User: How does this 72-residue minibinder sit on its target, a pentatricopeptide repeat-containing protein from flowering plants?

Target: MVLRQCLPNLATFNVRIQYLVTIRKAWETNKLLVTMHYFGISPDEVTFNLVIKGFCLAEYLEMAKKVYSSLHGKGYNPNSRIYQTMIHYLSIGREFYLAFTMCKDSMKKNWFPSGDTICRLLEGLVKNVNRKDAEVIMMFVRRRIPRCSVKDLKAFKYMLSHTPKYTKDQGANY

Starting design: MFSFSPERRKYLIKLAEEFVDFFGEEYKKNGSKSFLSSEELKKLMRDFFKKYGLTPEEIQFAMNILSKIFGL

Predicted structure:
Amino acid sequence: MVLRQCLPNLATFNVRIQYLVTIRKAWETNKLLVTMHYFGISPDEVTFNLVIKGFCLAEYLEMAKKVYSSLHGKGYNPNSRIYQTMIHYLSIGREFYLAFTMCKDSMKKNWFPSGDTICRLLEGLVKNVNRKDAEVIMMFVRRRIPRCSVKDLKAFKYMLSHTPKYTKDQGANY
Amino acid sequence: MFSFSPERRKYLIKLAEEFVDFFGEEYKKNGSKSFLSSEELKKLMRDFFKKYGLTPEEIQFAMNILSKIFGL
């Protein structure tokens, strides 16, 4: 790289943000965004995807949702990896309605979340919401399977068949 | 129409970074389940910057940066 400029650019900031995401320092990514503004460098879709991933990995879901929502309104399109990350951590954080909605949208775009992510969402829907929404997800899985492993299919079917439906928060054993 | 000297602009950016640290600590302390609406977060920003004797234009400059970062 040419060193004679010595000024940061968008690629330099994105590498630094990626590093902070890797070491789980999500709030430091916010400080880099302030510094980017000082240098007159506008974040791009890659920048925002890294920041969203960082907040998801740090389990700061409200911040991840805020950044995600602002991206939508600015005409930036989340990529398939952001959908995968958001669906996964929304399910862990018990944000099942949003995770379900994003999962459907992802699958309509032919962006199929990993088997582990789908299993986690299915379990969360059946256990905490309703079986009907889990069946909707399975409809997409069955109709658009590129290559769903036998292990994943077995896990999905087991989840639907053996996870008891709740009528209240009485804690029926699974 | 923000006509600040380069040194003043650098100072205002530093204060915005300090707010990020401040808010991060408050967010962690409240278990990340404390939910400030967008209006509550803007109010927290204004209250933070008032302590530094900033002019209304300076507060707006810092708040514009933070609004973009926090998706406001």

Advisor: The binder's first and third helices lie against a target helix running through W27, K31, V34 and Y38, and binder D21 forms a salt bridge with target K31. Binder Y27 and the following loop reach a second patch, at target Y60, E62 and M63. All structures here, and all gains, losses and ties, are computed rather than measured.

User: Binder I65 rests against target V34 and H37. Does I to L at position 65 raise affinity?

Advisor: No, predicted affinity drops. The mutant has no reliable pose to show why.

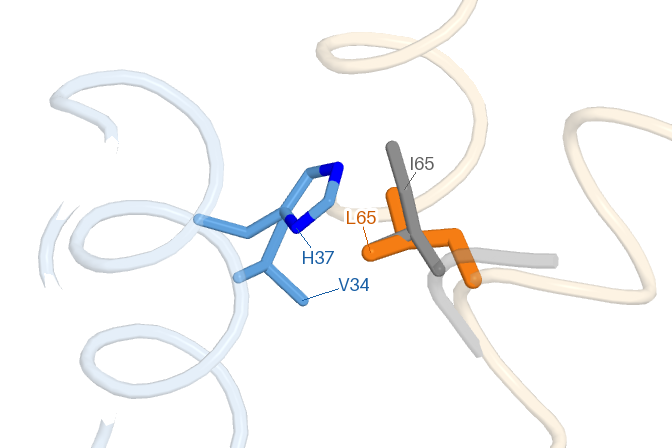
I to L at position 65 beside target V34 and H37, with the old side chain gray, the new one orange and target residues blue. Here and below, any dashes link polar atoms that lie close in one sampled model; the text follows the consensus of the predictions, so the two can differ.

User: Binder E17 touches target V34 and hydrogen-bonds to T35, while binder Y27 meets target W27, Y60 and M63. Do E to Q at position 17 and Y to Q at position 27 leave binding intact or change it?

Advisor: They change predicted binding for the worse. The pose is uncertain, though losing the broad aromatic ring is a plausible cost.

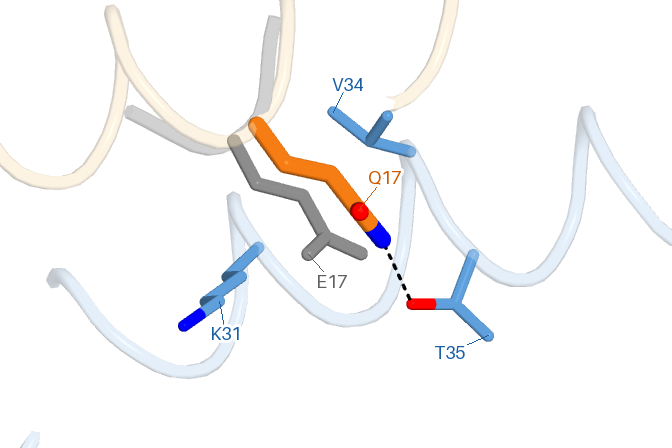
E to Q at position 17, with target K31, V34 and T35.

User: Binder I13 leans on target Y38. Would I to V at position 13 make a poorer binder?

Advisor: No, it is predicted to be about as good. The extra carbon seems dispensable, although valine's contacts are unresolved.

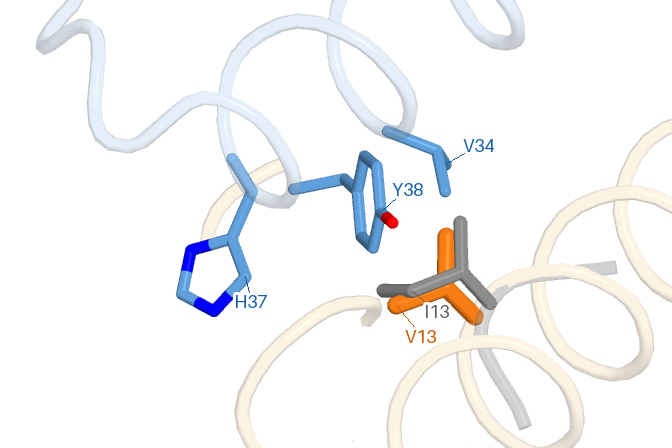
I to V at position 13, with target V34, H37 and Y38.

User: Binder V20 contacts target N30 and K31. Does V to L at position 20 match, exceed or fall short of the running best?

Advisor: It falls short in predicted binding. Leucine may be too long here, but no dependable structure confirms that.

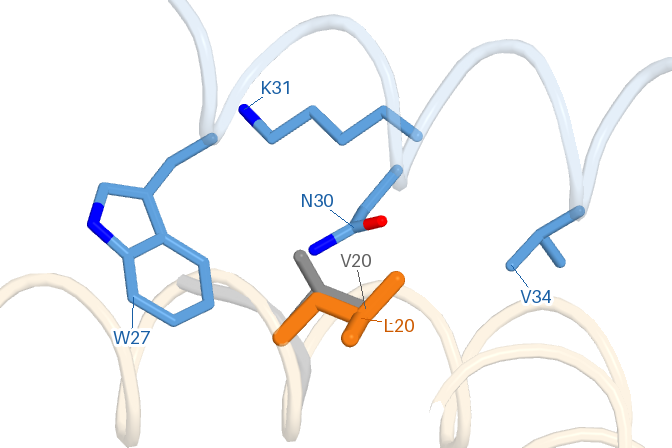
V to L at position 20, with target W27, N30, K31 and V34.

User: Binder R9 has no steady partner, and E17 meets target V34 and T35. What is the impact of R to Q at position 9 with E to Q at position 17?

Advisor: Most likely negligible, by the predictions. Binder Q9 grazes target Y38. Binder Q17 keeps the old contacts, lies against target K31 and hydrogen-bonds to its backbone, while binder I13 reaches target V34. These additions bring no evident gain.

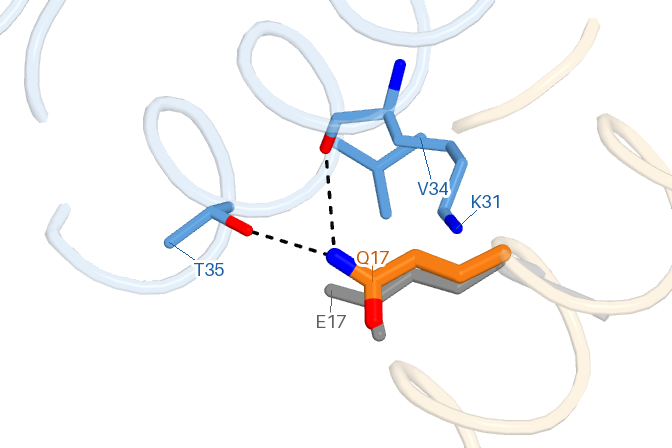
E to Q at position 17, with target K31, V34 and T35.

User: Binder A16 grazes target V34, next to binder E17 on target V34 and T35. Do A to Y at position 16 and E to S at position 17 improve affinity?

Advisor: No, computed affinity falls, and the pose is unclear. Tyrosine might crowd the interface, or serine might be too short to reach target T35.

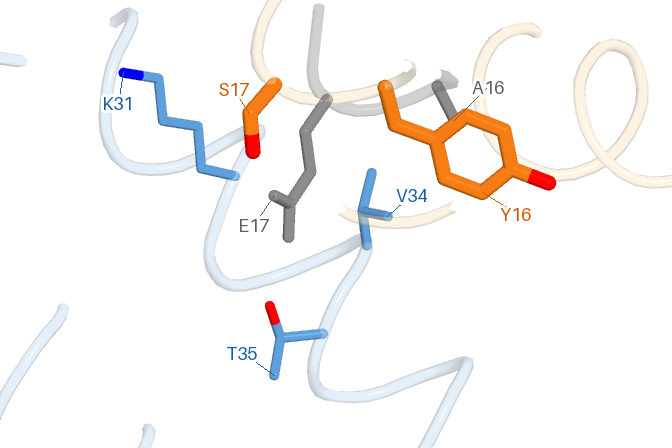
A to Y at position 16 and E to S at position 17, with target K31, V34 and T35.

User: Binder K10 brushes target Y38, binder F35 rests on target E62, and binder L36 brushes target K66. Should I expect K to R at position 10, F to Y at position 35 and L to G at position 36 to alter binding?

Advisor: Expect it to stay intact. The combination seems tolerated, though its contacts cannot be placed reliably.

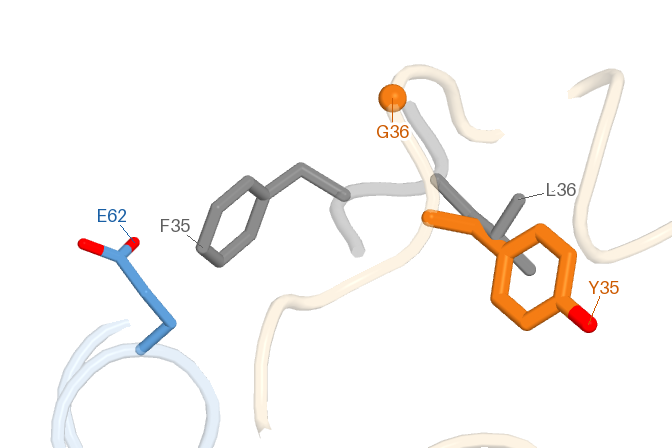
F to Y at position 35 and L to G at position 36, with target E62.

User: Binder I13 touches target Y38, binder E17 meets target V34 and T35, and binder S37 has no regular contact. Suppose I to V at position 13, E to Q at position 17 and S to T at position 37 are present. Is the binder poorer?

Advisor: No, it is predicted to be better, and becomes the running best. Binder V13 keeps target Y38, binder Q17 again adds packing and a backbone hydrogen bond at target K31, and binder T37 stays free. Binder V20 also gains target W27. The extra hydrogen bond may help, but it also appears in a neutral mutant, so the credit belongs to the combination.

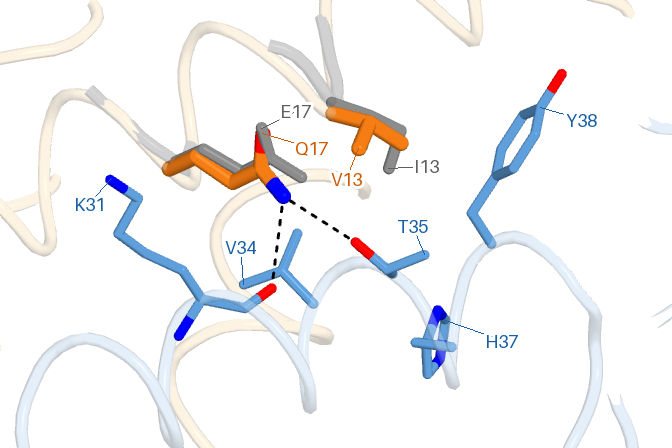
I to V at position 13 and E to Q at position 17, with target K31, V34, T35, H37 and Y38.

User: Binder I69 sits among target N30, L33 and V34. How does I to V at position 69 compare with the running best?

Advisor: It far exceeds it in predicted binding and is carried forward. Valine keeps the same partners, while binder I65 loses target H37. The contacts do not explain the gain; perhaps the smaller side chain lets the helix settle more comfortably.

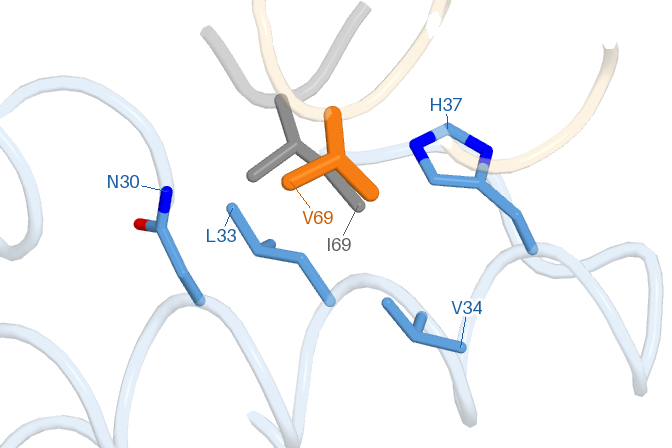
I to V at position 69, with target N30, L33, V34 and H37.

User: Binder K28 now skims target Y60, and binder I65 rests only on target V34. How would you describe K to R at position 28 with I to L at position 65?

Advisor: Most likely positive for predicted binding, and both are kept. Binder R28 makes no lasting contact, while L65 spans target V34, H37 and Y38. Leucine alone hurts the starting design, so any benefit from its wider reach probably depends on the other mutations now present.

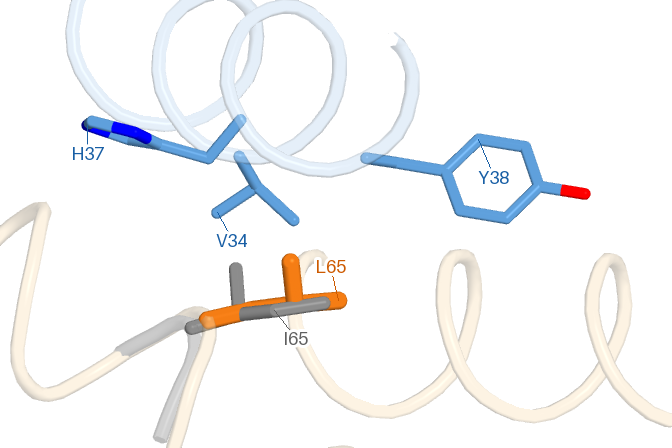
I to L at position 65, with target V34, H37 and Y38.

User: Binder G24 lightly touches target W27. Is G to A at position 24 a gain-of-affinity mutation?

Advisor: No, predicted affinity falls sharply. No trustworthy pose emerges, but glycine may leave room for the target's tryptophan that even a methyl group takes away.

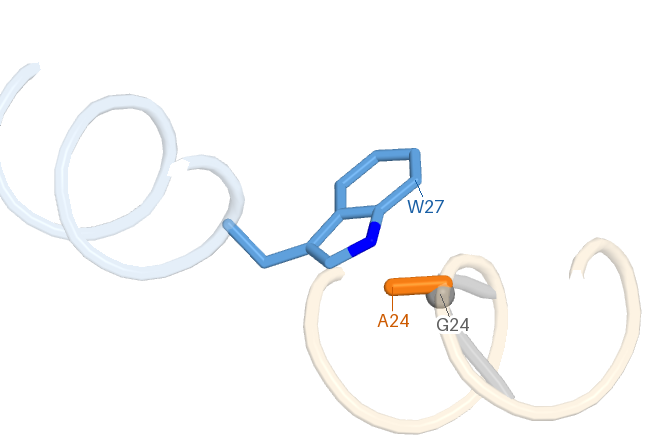
G to A at position 24, laid onto the earlier pose, with target W27.

User: Binder F35 lies against target E62 and K66. Does F to R at position 35 preserve binding or change it?

Advisor: It changes modelled binding for the worse. Arginine forms a salt bridge with target E62 but leaves K66, and binder S32 loses target Y60. Despite new contacts elsewhere with target W27 and M63, the charge pair apparently cannot replace the ring's packing.

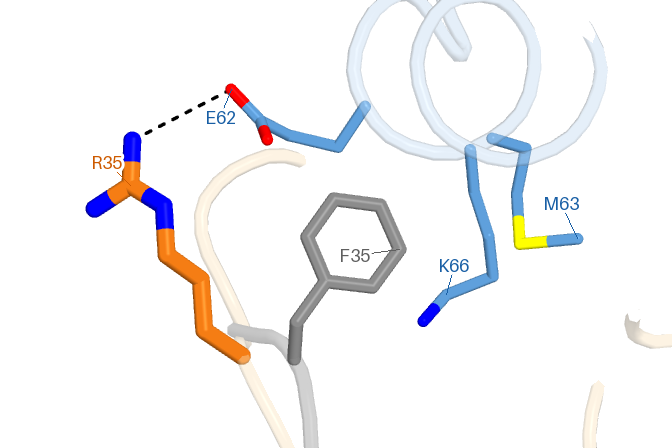
F to R at position 35, with target E62, M63 and K66.

User: Binder R9 now rests on target Y38, with binder G24 near target W27 and binder F35 on target E62 and K66. Would R to K at position 9, G to A at position 24 and F to I at position 35 make a poorer binder?

Advisor: Yes, a far poorer one in the prediction. The binder shifts, none of the new residues holds a contact, and binder K68 loses its backbone hydrogen bond with target K74. The alanine, harmful alone, may be enough to explain the drop.

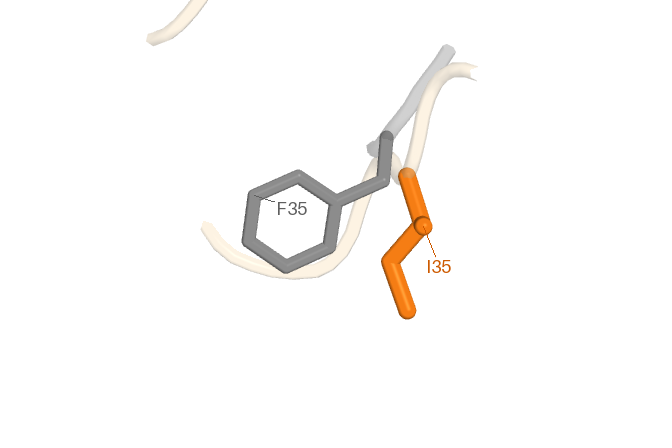
F to I at position 35, with the old binder laid onto the new pose and no target residue near enough to draw.

User: At those same contacts, do just G to A at position 24 and F to I at position 35 retain, exceed or fall short of the running best's binding?

Advisor: They are predicted to fall far short, with no reliable pose. Keeping binder R9 is therefore no rescue, and isoleucine's own effect remains unknown.

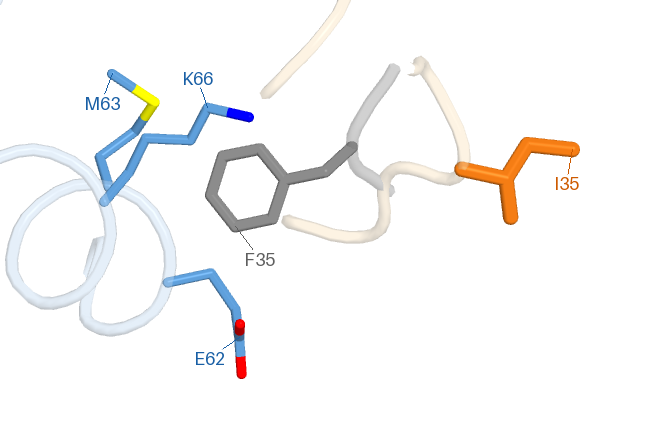
F to I at position 35, laid onto the earlier pose, with target E62, M63 and K66.

User: Binder R9 contacts target Y38, whereas binder L72 has no steady target partner. What is the impact of R to Q at position 9 with L to N at position 72?

Advisor: Strongly negative, the predictions suggest. Binder Q9 touches and hydrogen-bonds to target Y38, and binder N64 gains a backbone hydrogen bond with target H37. However, binder Y27, S32 and K68 lose target M63, Y60 and K74, respectively. Those losses may outweigh the new bonds, though neither mutation can be singled out.

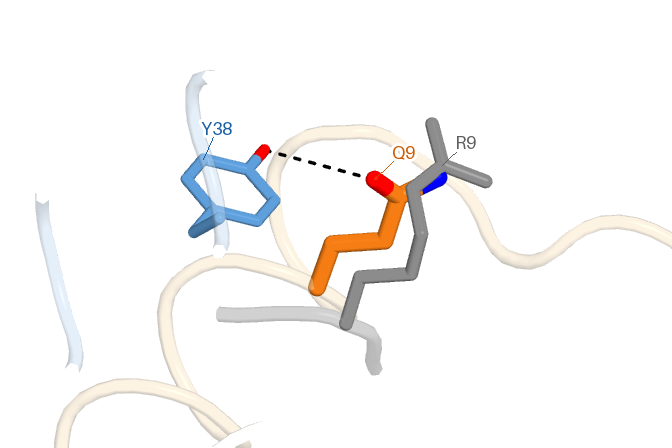
R to Q at position 9, with target Y38.

User: Binder F23 and Y27 share target W27, the tyrosine also reaching target Y60 and M63, and binder V69 meets target N30, L33 and V34. Do F to L at position 23, Y to L at position 27 and V to L at position 69 increase affinity?

Advisor: No, computed affinity is much lower, and the placement is uncertain. Lost aromatic surface and extra bulk at position 69 could both contribute.

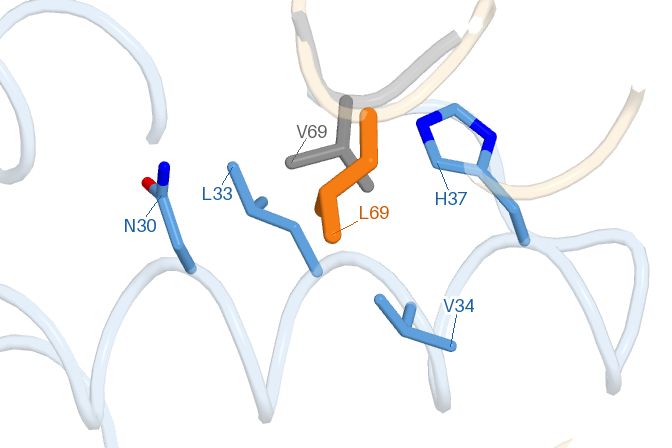
V to L at position 69, laid onto the earlier pose, with target N30, L33, V34 and H37.

User: Binder P6 has no stable contact, G24 skims target W27, and binder S32 touches target Y60. Should binding stay the same with P to Q at position 6, G to A at position 24 and S to G at position 32?

Advisor: No, expect it to be much worse. Binder A24 presses on target W27, while binder Q6 and G32 only graze target Y38 and E62, respectively. Binder Y27 loses target M63, and binder K68 loses target K74. Alanine is again the likely culprit, since every mutant carrying it fares badly.

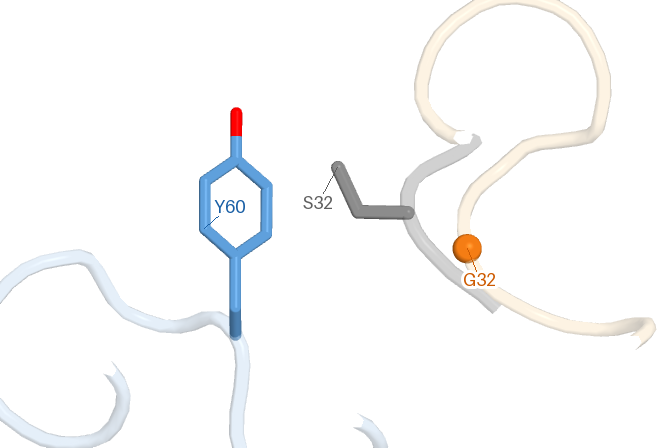
S to G at position 32, with target Y60.

User: Binder Q17 engages target K31, V34 and T35; binder Y27 spans target W27, Y60 and M63; binder V69 meets target N30, L33 and V34. With Q to N at position 17, Y to L at position 27 and V to I at position 69, is the binder poorer?

Advisor: Yes, it is predicted to be far poorer. Binder N17 only touches target K31, without the hydrogen bonds, and binder L27 keeps only target W27. Binder I69 retains its partners, but S32 loses target Y60. Shorter reach at 17 and 27 and restored bulk at 69 probably outweigh new contacts elsewhere with target W27 and M63.

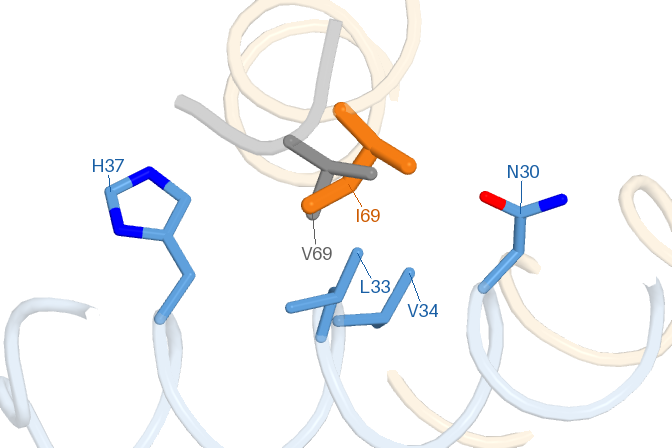
V to I at position 69, with target N30, L33, V34 and H37.

User: Which design is best overall, and what does this target want?

Advisor: The best carries V13, Q17, R28, T37, L65 and V69, and is predicted to bind far better than the start.

Final design: MFSFSPERRKYLVKLAQEFVDFFGEEYRKNGSKSFLTSEELKKLMRDFFKKYGLTPEEIQFAMNLLSKVFGL

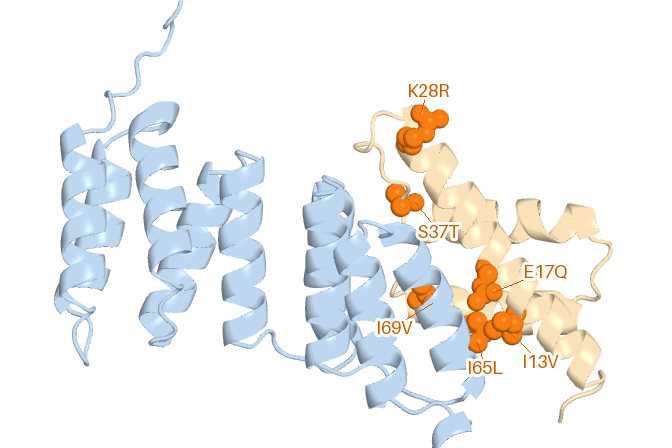
The final complex, with the target pale blue, the binder pale orange and side chains that differ from the start as orange spheres.

The predictions favor closely fitted hydrophobic side chains along the target helix: valine at binder position 69 against target N30, L33 and V34, and valine at binder position 20 against target W27 and K31. In this background, binder L65 covers target V34, H37 and Y38, with binder R9, V13 and F61 also gathering around that tyrosine.

The modelled polar anchors are binder Q17, long enough to hydrogen-bond to target T35 and the K31 backbone, binder D21 in its salt bridge with target K31, and binder K68 through a backbone hydrogen bond with target K74. Aromatic rings appear to suit binder positions 23, 27 and 35, facing target W27 and the patch from Y60 to K66.

Above all, the predictions favor keeping glycine at binder position 24. They also argue against larger side chains at 20 and 69, arginine at 35, and combinations that remove the ring at 27.